Fitting an antibody Fv to a DNA-binding protein from Microbacteriaceae

Target, the DNA-binding protein (possibly one domain of it): MTADLRPRSQPLDYAVKDAAEAVGISPAKLEEIIRRGDVIVRWIDGKRILTVKELLAWLDALPVDKP
Starting binder, an antibody Fv with its VH and VL chains: VH: QVQLQESGPGLVAPSQSLSITCTVSGFSLNKKKLNWVRQPPGKGLEWLGMIDGGGTTRYNSALKSRLSISKDNSKSQVFLKMNSLHTDDTARYYCARTEYLTLAYWGQGTTVTVSS VL: DIVLTQSPASLSASVGETVTITCRASGNVDKNVAWYQQKQGKSPQLLVYYAFLLEDGVPSRFSGSGSGTQYSLKINSLQPDDFGSYYCQHNYQYPYTFGGGTKLEIK

Co-folded model of the target and the binder:
């Protein structure tokens, strides 16, 4: 018998709650940002996700100093 | 099509100032970050600074007192100024646009030689 | 400032070999590491961002890995076109910094 101890893969995407935690804001704030269209979301069937690539693209567009 | 093109003076005397222009096309400067990077002959890459879409700048800590980055959004141009040049400032100077918080698009660079 | 220590400084390898280049950060950069390839006389080109994501058009024989302060670029089955210089860079906080580079030469 062999034990299948595969290492965990790096996350390629997040559910909205997990993405909000990852970027350090509330889920409610991230929902507002999604509603404005400032960040791109994708769908796995009926589940909404944010890919790491799209999160990074959004973060890259944010101002460095407070406007 | 994203393009970046550096232009500079070529040869500059020590103690004078360097001015380099990066002319961009295919995107709006008010939306993207632009970086300056240099590479002395036969040596590695050195990040000099950046300007974001709103005009905020950040600089290499060792060079901050001599550097100034500015832009003109309407002309699609970003400017690098470096004062009090030394021969050690001889390098190829690149501009690069950030994407994914990394330097995804690079100009071909312009060589500046600081010599008397 | 975060300092990146890249090793080795130079490396000779044959076509078909697998090589690994390492990058150690002086503090946690939380996967905010990019890798660039620079061929003689050319501008740098982005290969990997966020430690493990490949830029579009980069062959899958390139892979990045790491976390915290330790990062690596692996090149499987070296091709003639892969010889040149490689740089790591962090974008965790300003100022950004590059590693010292690795020159990869054909044996």
């Amino acid at each position: 018998m062999t034990a299948d101890l595969r290492p965990r893969s790096q996350p390629l995407d997040y559910a909205v709650k997990d993405a909000a935690e990852a970027v350090g804001i509330s889920p409610a704030k991230l929902e507002e940002i999604i509603r404005r269209g400032d960040v791109i979301v994708r769908w796995i069937d009926g589940k909404r996700i944010l890919t790491v690539k799209e999160l990074l693209a959004w973060l890259d567009a944010l101002p460095v100093d407070k406007p | 099509q994203v393009q970046l093109q550096e232009s500079g003076p070529g040869l500059v005397a020590p103690s004078q100032s360097l001015s380099i222009t990066c002319t961009v096309s295919g995107f709006s400067l008010n939306k993207k970050k632009l970086n300056w990077v240099r590479q002395p002959p036969g040596k590695g890459l050195e990040w000099l600074g950046m300007i974001d879409g709103g005009g905020t700048t950040r600089y290499n800590s060792a060079l901050k007192s001599r550097l100034s980055i500015s832009k003109d959004n309407s002309k699609s141009q970003v400017f690098l100024k470096m004062n009090s040049l030394h021969t050690d400032d001889t390098a190829r100077y690149y501009c690069a646009r950030t994407e994914y918080l990394t330097l995804a698009y690079w100009g071909q660079g312009t060589t500046v030689t600081v010599s008397s | 400032d975060i300092v990146l220590t890249q090793s080795p400084a130079s490396l000779s390898a044959s076509v078909g070999e697998t090589v690994t280049i390492t990058c150690r950060a002086s503090g946690n950069v939380d996967k905010n590491v990019a890798w660039y390839q620079q061929k003689q006389g050319k501008s740098p080109q982005l290969l990997v961002y966020y430690a493990f994501l490949l830029e579009d058009g980069v062959p899958s024989r390139f892979s990045g890995s790491g976390s915290g302060t330790q990062y690596s670029l692996k090149i499987n089955s070296l091709q003639p076109d892969d010889f040149g210089s490689y740089y790591c860079q962090h974008n965790y906080q300003y100022p950004y910094t590059f590693g010292g580079g690795t020159k990869l030469e054909i044996k």

Residues were numbered straight along each chain as shown, not by an antibody scheme. Everything said here about structure and binding, outcomes included, was inferred by computation and not observed in an experiment, so whether any of these designs really binds is unknown.

The site on the target combined a helical surface with the loops beside it. The helical part offered greasy side chains, V52, L56, A57 and L59, with the charged K53 and D60 among them. Around it lay the loop residues S9 to L12 and Y14 on one side, and L62 to D65 on the other. In the starting model, VH covered D60 and the V64-D65 end: K33 and D52 made hydrogen bonds to target backbone, R58 formed a salt bridge with D65, and Y100 and L101 lay against the helix. VL covered the other side, with Y50 and L53 against V52, D56 paired with K53, and F52 resting on Q10. One feature looked awkward: VH E99 sat close to the target's D60, and both are negatively charged.

Each step below changed the baseline, meaning the best design so far.

1. The first step made one edit, VL F52Y, in CDR-L2. Taken on its own, F52Y appeared to favor binding, and by a large predicted margin, so it was carried forward. The old phenylalanine touched only Q10 of the target. The new tyrosine kept that contact, reached P11 as well, and made a hydrogen bond to P11's backbone. The two side chains differ by a single hydroxyl, so that polar group probably accounted for much of the gain. Elsewhere, the model also showed VH K33 in a salt bridge with D60 and VL K31 bonded to the backbone of S9.

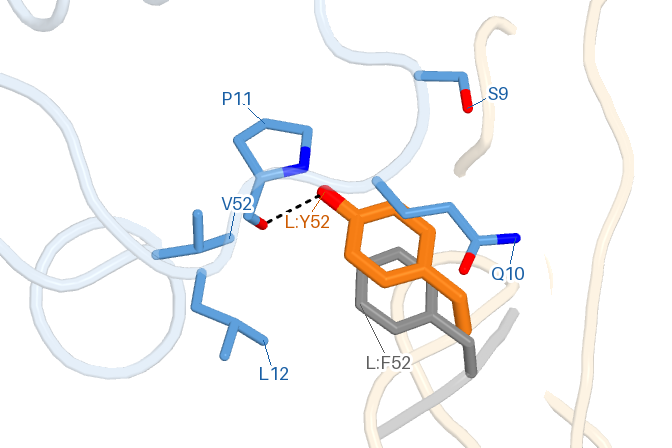
Close-up of VL F52Y, with the old side chain in gray, the new one in orange and target residues S9, Q10, P11, L12 and V52 in blue. Here and below, any dashes link polar atoms that lie close in one sampled model; the text follows the consensus of the predictions, so the two can differ.

2. The second step combined VH D52L with VL Y50T and Y52F. The short version for this trio: likely much worse binding, so the baseline stayed. In the baseline, VH D52 made a hydrogen bond to the backbone of V64, VL Y50 lay against V52 and L56, and VL Y52 held P11. The variant could not be placed reliably on the target, so its new contacts can't be read. Leucine and phenylalanine cannot make the side-chain hydrogen bonds that were there before, which may have contributed, but the three edits can't be separated.

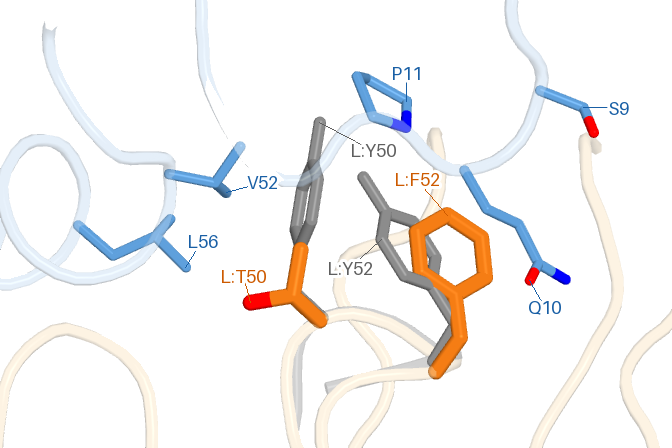
Close-up of VL Y50T and Y52F, laid onto the earlier design's pose, with target residues S9, Q10, P11, V52 and L56.

3. Next came VH D52E, VL K31G and VL Y94N together. For this variant, binding to the target probably deteriorated, again by a lot, and the edits were dropped. K31, in CDR-L1, had bonded to the backbone of S9, and Y94, in CDR-L3, had rested on V64. Glycine has no side chain with which to replace lysine's bond, and asparagine is smaller and more polar than tyrosine. Those losses may have mattered, but once more the model gave no dependable placement, and no single edit can be blamed.

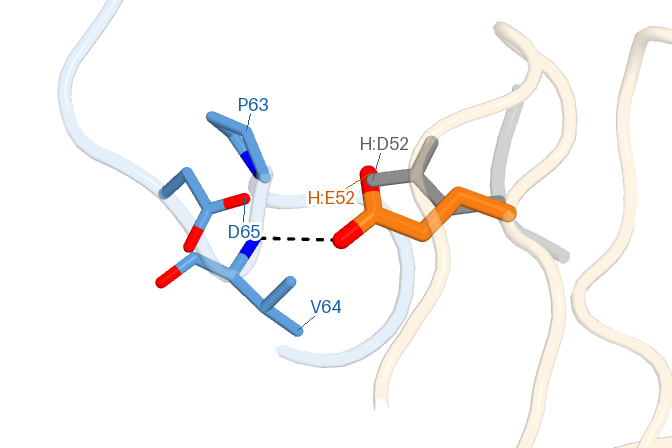
Close-up of VH D52E with target residues P63, V64 and D65.

4. The fourth step joined VH E99T to VL Y50W and Y52S. Taken together, these edits appeared to disfavor binding strongly, and the baseline was kept. The threonine removed the negative charge near D60, which on paper looks helpful. On the VL side, however, tryptophan replaced the tyrosine facing V52 and L56, and a small serine replaced the tyrosine on Q10 and P11. Serine is probably too short to replace that aromatic contact. The binding pose was again unreliable, so this remains a guess about a group of three.

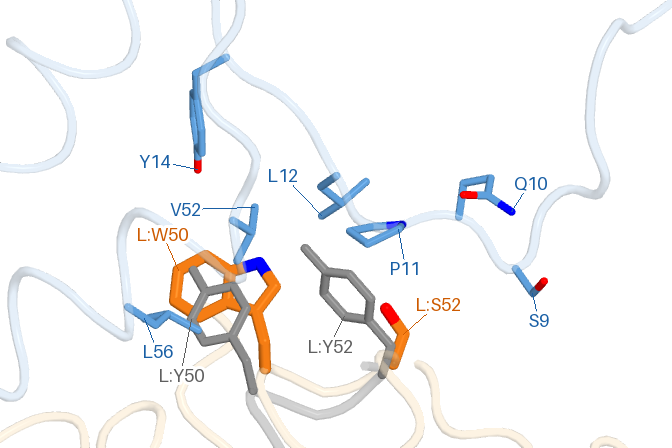
Close-up of VL Y50W and Y52S with target residues S9, Q10, P11, L12, Y14, V52 and L56.

5. This step stayed within VH: G53Q and T56S in CDR-H2, and T98N in CDR-H3. The short version for the set: likely better binding, and all three edits joined the baseline. G53 had made no steady contact, whereas Q53 bonded to the backbone of D60 and touched A61. N98 kept its place against D60 and added a hydrogen bond to it. S56 held its bond to D65 but lost touch with V64. Nearby, K33 exchanged its salt bridge for bonds to the backbones of D60 and L62, and E99 was no longer flagged as crowding D60 with like charge. The extra polar contacts around D60 probably helped, though the share of each edit is unknown.

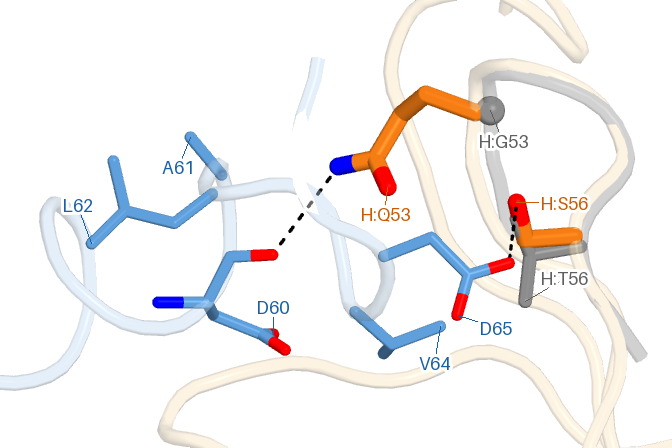
Close-up of VH G53Q and T56S with target residues D60, A61, L62, V64 and D65.

6. The sixth step tried VH D52E, R58A and Y100T. For this variant, binding to the target probably deteriorated sharply, so nothing was carried over. E52 still touched V64 but no longer bonded to its backbone. A58 lost everything R58 had provided, including the salt bridge with D65. T100 kept some contact with L56 and met A57, but it left K53. Alanine has no charge to offer D65, which was probably one part of a combined loss.

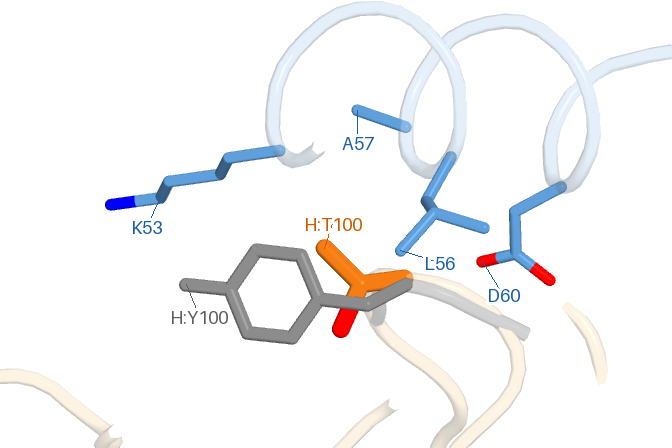
Close-up of VH Y100T with target residues K53, L56, A57 and D60.

7. Here VH Q53G and R58K were paired with VL V29I. Taken together, they appeared to disfavor binding, and the baseline stood. Glycine gave up Q53's bond to the backbone of D60 and its contact with A61. K58 kept the salt bridge with D65 and the contact with V64, but not arginine's bond to the V64 backbone. VL residue 29 touched nothing steadily before or after. The missing polar contacts are a reasonable explanation, with the blame shared between at least two edits.

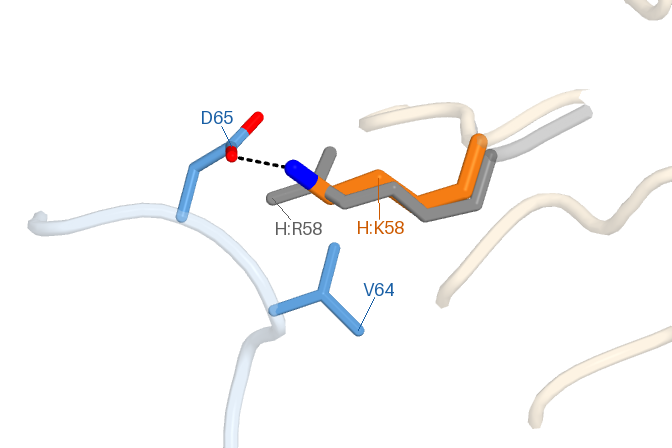
Close-up of VH R58K with target residues V64 and D65.

8. This step exchanged two neighbors in CDR-H3, VH Y100L and L101Y, and added VL D56S. The short version: likely much worse binding, and the baseline was unchanged. Oddly, the swapped pair still covered the helix well. L100 reached K53, L56 and A57, while Y101 touched L56, L59 and D60. S56 lost the salt bridge with K53, K33 lost its bond at L62, and N98 moved off D60. The contacts alone don't clearly explain so large a predicted drop.

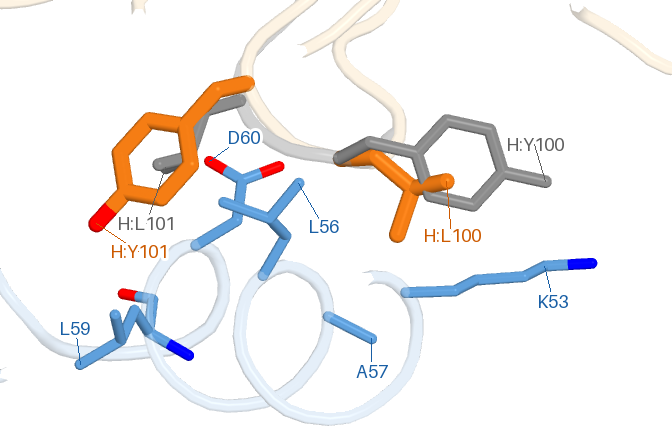
Close-up of VH Y100L and L101Y with target residues K53, L56, A57, L59 and D60.

9. A single edit followed, VH Q53T. For the Q53T variant, binding to the target probably deteriorated, and glutamine stayed. Q53 had bonded to the backbone of D60 and rested on A61, whereas T53 only grazed A61. Threonine is polar too, but shorter, so reach was probably the problem.

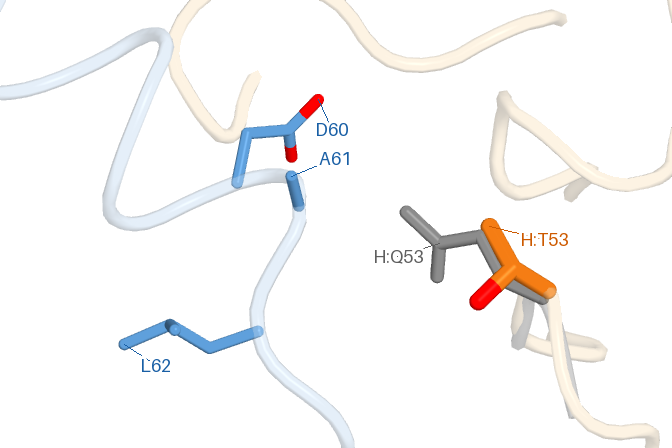
Close-up of VH Q53T with target residues D60, A61 and L62.

10. Another single edit was VH D52Y. Taken on its own, D52Y appeared to disfavor binding, with a large predicted loss, so D52 was retained. Tyrosine still touched V64 but did not keep aspartate's bond to the V64 backbone. K33 also gave up its two backbone bonds for a salt bridge with D60, and E99 again sat near D60 with like charge. A bulky aromatic was probably a poor replacement for a small, charged side chain here.

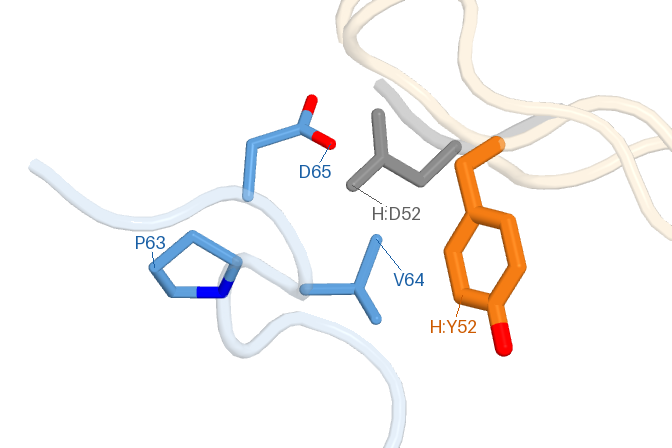
Close-up of VH D52Y with target residues P63, V64 and D65.

11. The eleventh step grouped VH R58K, L101S and T102V. The short version for the group: likely worse binding, and the baseline held. L101 had lain against L59 and D60. S101 kept the backbone hydrogen bond to D60 but lost that side-chain contact, probably because serine is small and polar. K58 again kept the salt bridge and lost the bond to V64's backbone. Residue 102 had no steady contact either way.

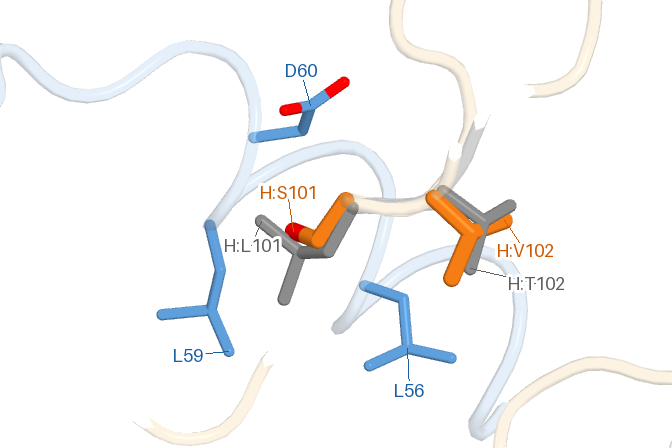
Close-up of VH L101S and T102V with target residues L56, L59 and D60.

12. The next edit stood alone: VL L53K, in CDR-L2. For the L53K variant, binding to the target probably deteriorated badly, and leucine was kept. L53 had rested on the target's V52. With lysine, the model no longer found a trustworthy placement. The likely reason is that a positive charge suits a greasy valine poorly.

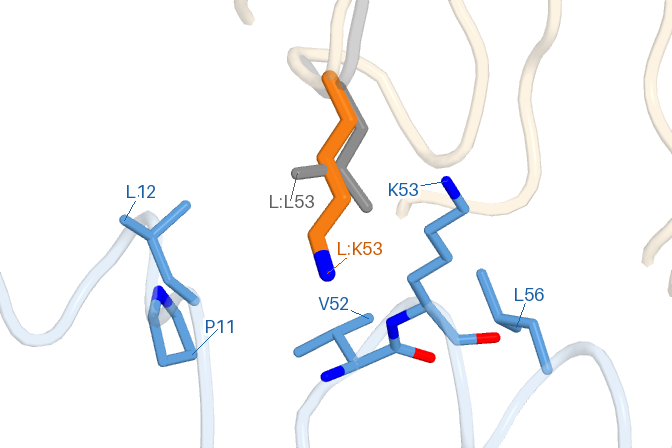
Close-up of VL L53K, laid onto the earlier design's pose, with target residues P11, L12, V52, K53 and L56.

13. This step combined VH S56G and E99H with VL D30K. Taken together, the edits appeared to favor binding, and they became part of the baseline. The contacts were mixed. G56 lost the bond to D65, H99 barely met D60, and VL D56 lost its salt bridge with K53. On the other hand, Y100 now also reached A57, and VL Y50 bonded to the target's Y14. K30 came loosely near E21, A22 and G24. Replacing two negative charges near acidic target residues may have helped, but the step doesn't show which edit mattered.

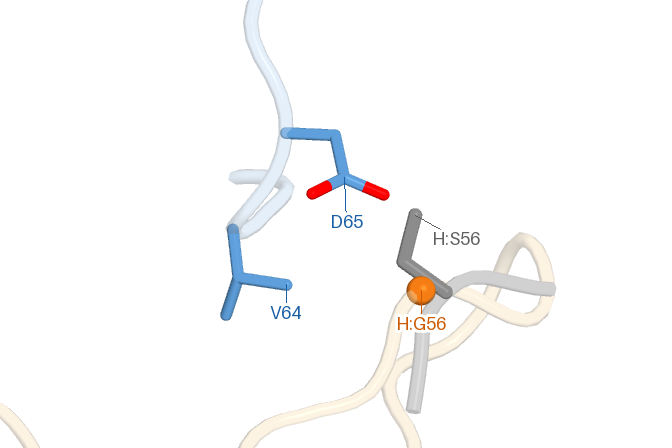
Close-up of VH S56G with target residues V64 and D65.

14. VH Q53L and L101V were then tried with VL K31L. The short version: likely worse binding, so the baseline stayed put. L53 touched A61 but lost glutamine's bond to the backbone of D60. V101 still covered L56, L59 and D60, without the backbone hydrogen bond to D60. L31 brushed Y14 and lost lysine's bond to the backbone of S9. Greasy contact probably did not make up for the lost hydrogen bonds, though the three edits can't be told apart.

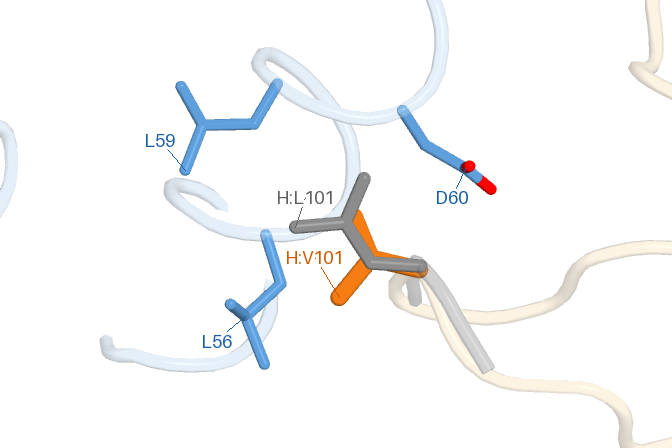
Close-up of VH L101V with target residues L56, L59 and D60.

15. The last step was VH D52P alone. For the D52P variant, binding to the target probably deteriorated, and aspartate remained. Proline still touched V64, but its side chain cannot form the hydrogen bond that D52 made to V64's backbone. K33 also lost its bond at L62, and M50 and N98 lost contacts of their own. The lost bond at V64 was probably part of the cause.

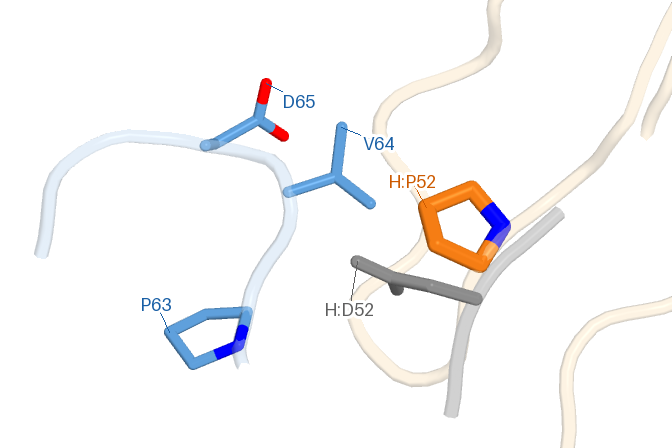
Close-up of VH D52P with target residues P63, V64 and D65.

The overall best was therefore the baseline from step 13, predicted to bind far better than the start. It carried G53Q, T56G, T98N and E99H in VH, and D30K and F52Y in VL.

Final binder, VH and VL: VH: QVQLQESGPGLVAPSQSLSITCTVSGFSLNKKKLNWVRQPPGKGLEWLGMIDQGGGTRYNSALKSRLSISKDNSKSQVFLKMNSLHTDDTARYYCARNHYLTLAYWGQGTTVTVSS VL: DIVLTQSPASLSASVGETVTITCRASGNVKKNVAWYQQKQGKSPQLLVYYAYLLEDGVPSRFSGSGSGTQYSLKINSLQPDDFGSYYCQHNYQYPYTFGGGTKLEIK

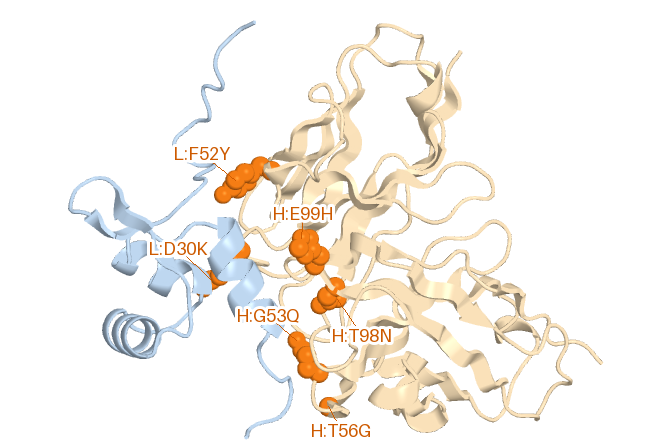
The whole final complex, with the target in pale blue, the binder in pale orange and the side chains that differ from the start as orange spheres.

So what did this target want, as far as the predictions go? The clearest lessons came from edits tested alone. At VL 52, they favored tyrosine, an aromatic that can also bond to the backbone of P11. At VL 53, they favored a greasy leucine against V52 and disfavored lysine. At VH 52, they favored aspartate: tyrosine and proline each lost its bond to V64's backbone and fared worse, and the groups containing leucine or glutamate fared worse too. At VH 53, glutamine was favored for its reach to the backbone of D60. Threonine alone did worse, as did groups containing glycine or leucine.

Other lessons rest on grouped edits and need more caution. VH R58 is worth keeping for its salt bridge with D65 and its bond to V64, since the groups with lysine or alanine there lost ground. VH Y100 and L101 covered the greasy helix, and every group that altered them did worse. VL Y50 and K31 followed the same pattern, the first beside V52 and L56, the second at S9. Near D60, asparagine at VH 98 and histidine at VH 99 arrived in groups that improved, which fits a preference for polar side chains without negative charge, although threonine at 99 came in a group that failed.

Some contacts seemed expendable. VH 56 went from threonine to serine to glycine within improving groups, and the salt bridge from VL D56 to K53 disappeared in the best design. What the predictions advise against is charge facing V52, side chains too short to reach the backbone of D60, and giving up the polar contacts at V64 for greasy ones.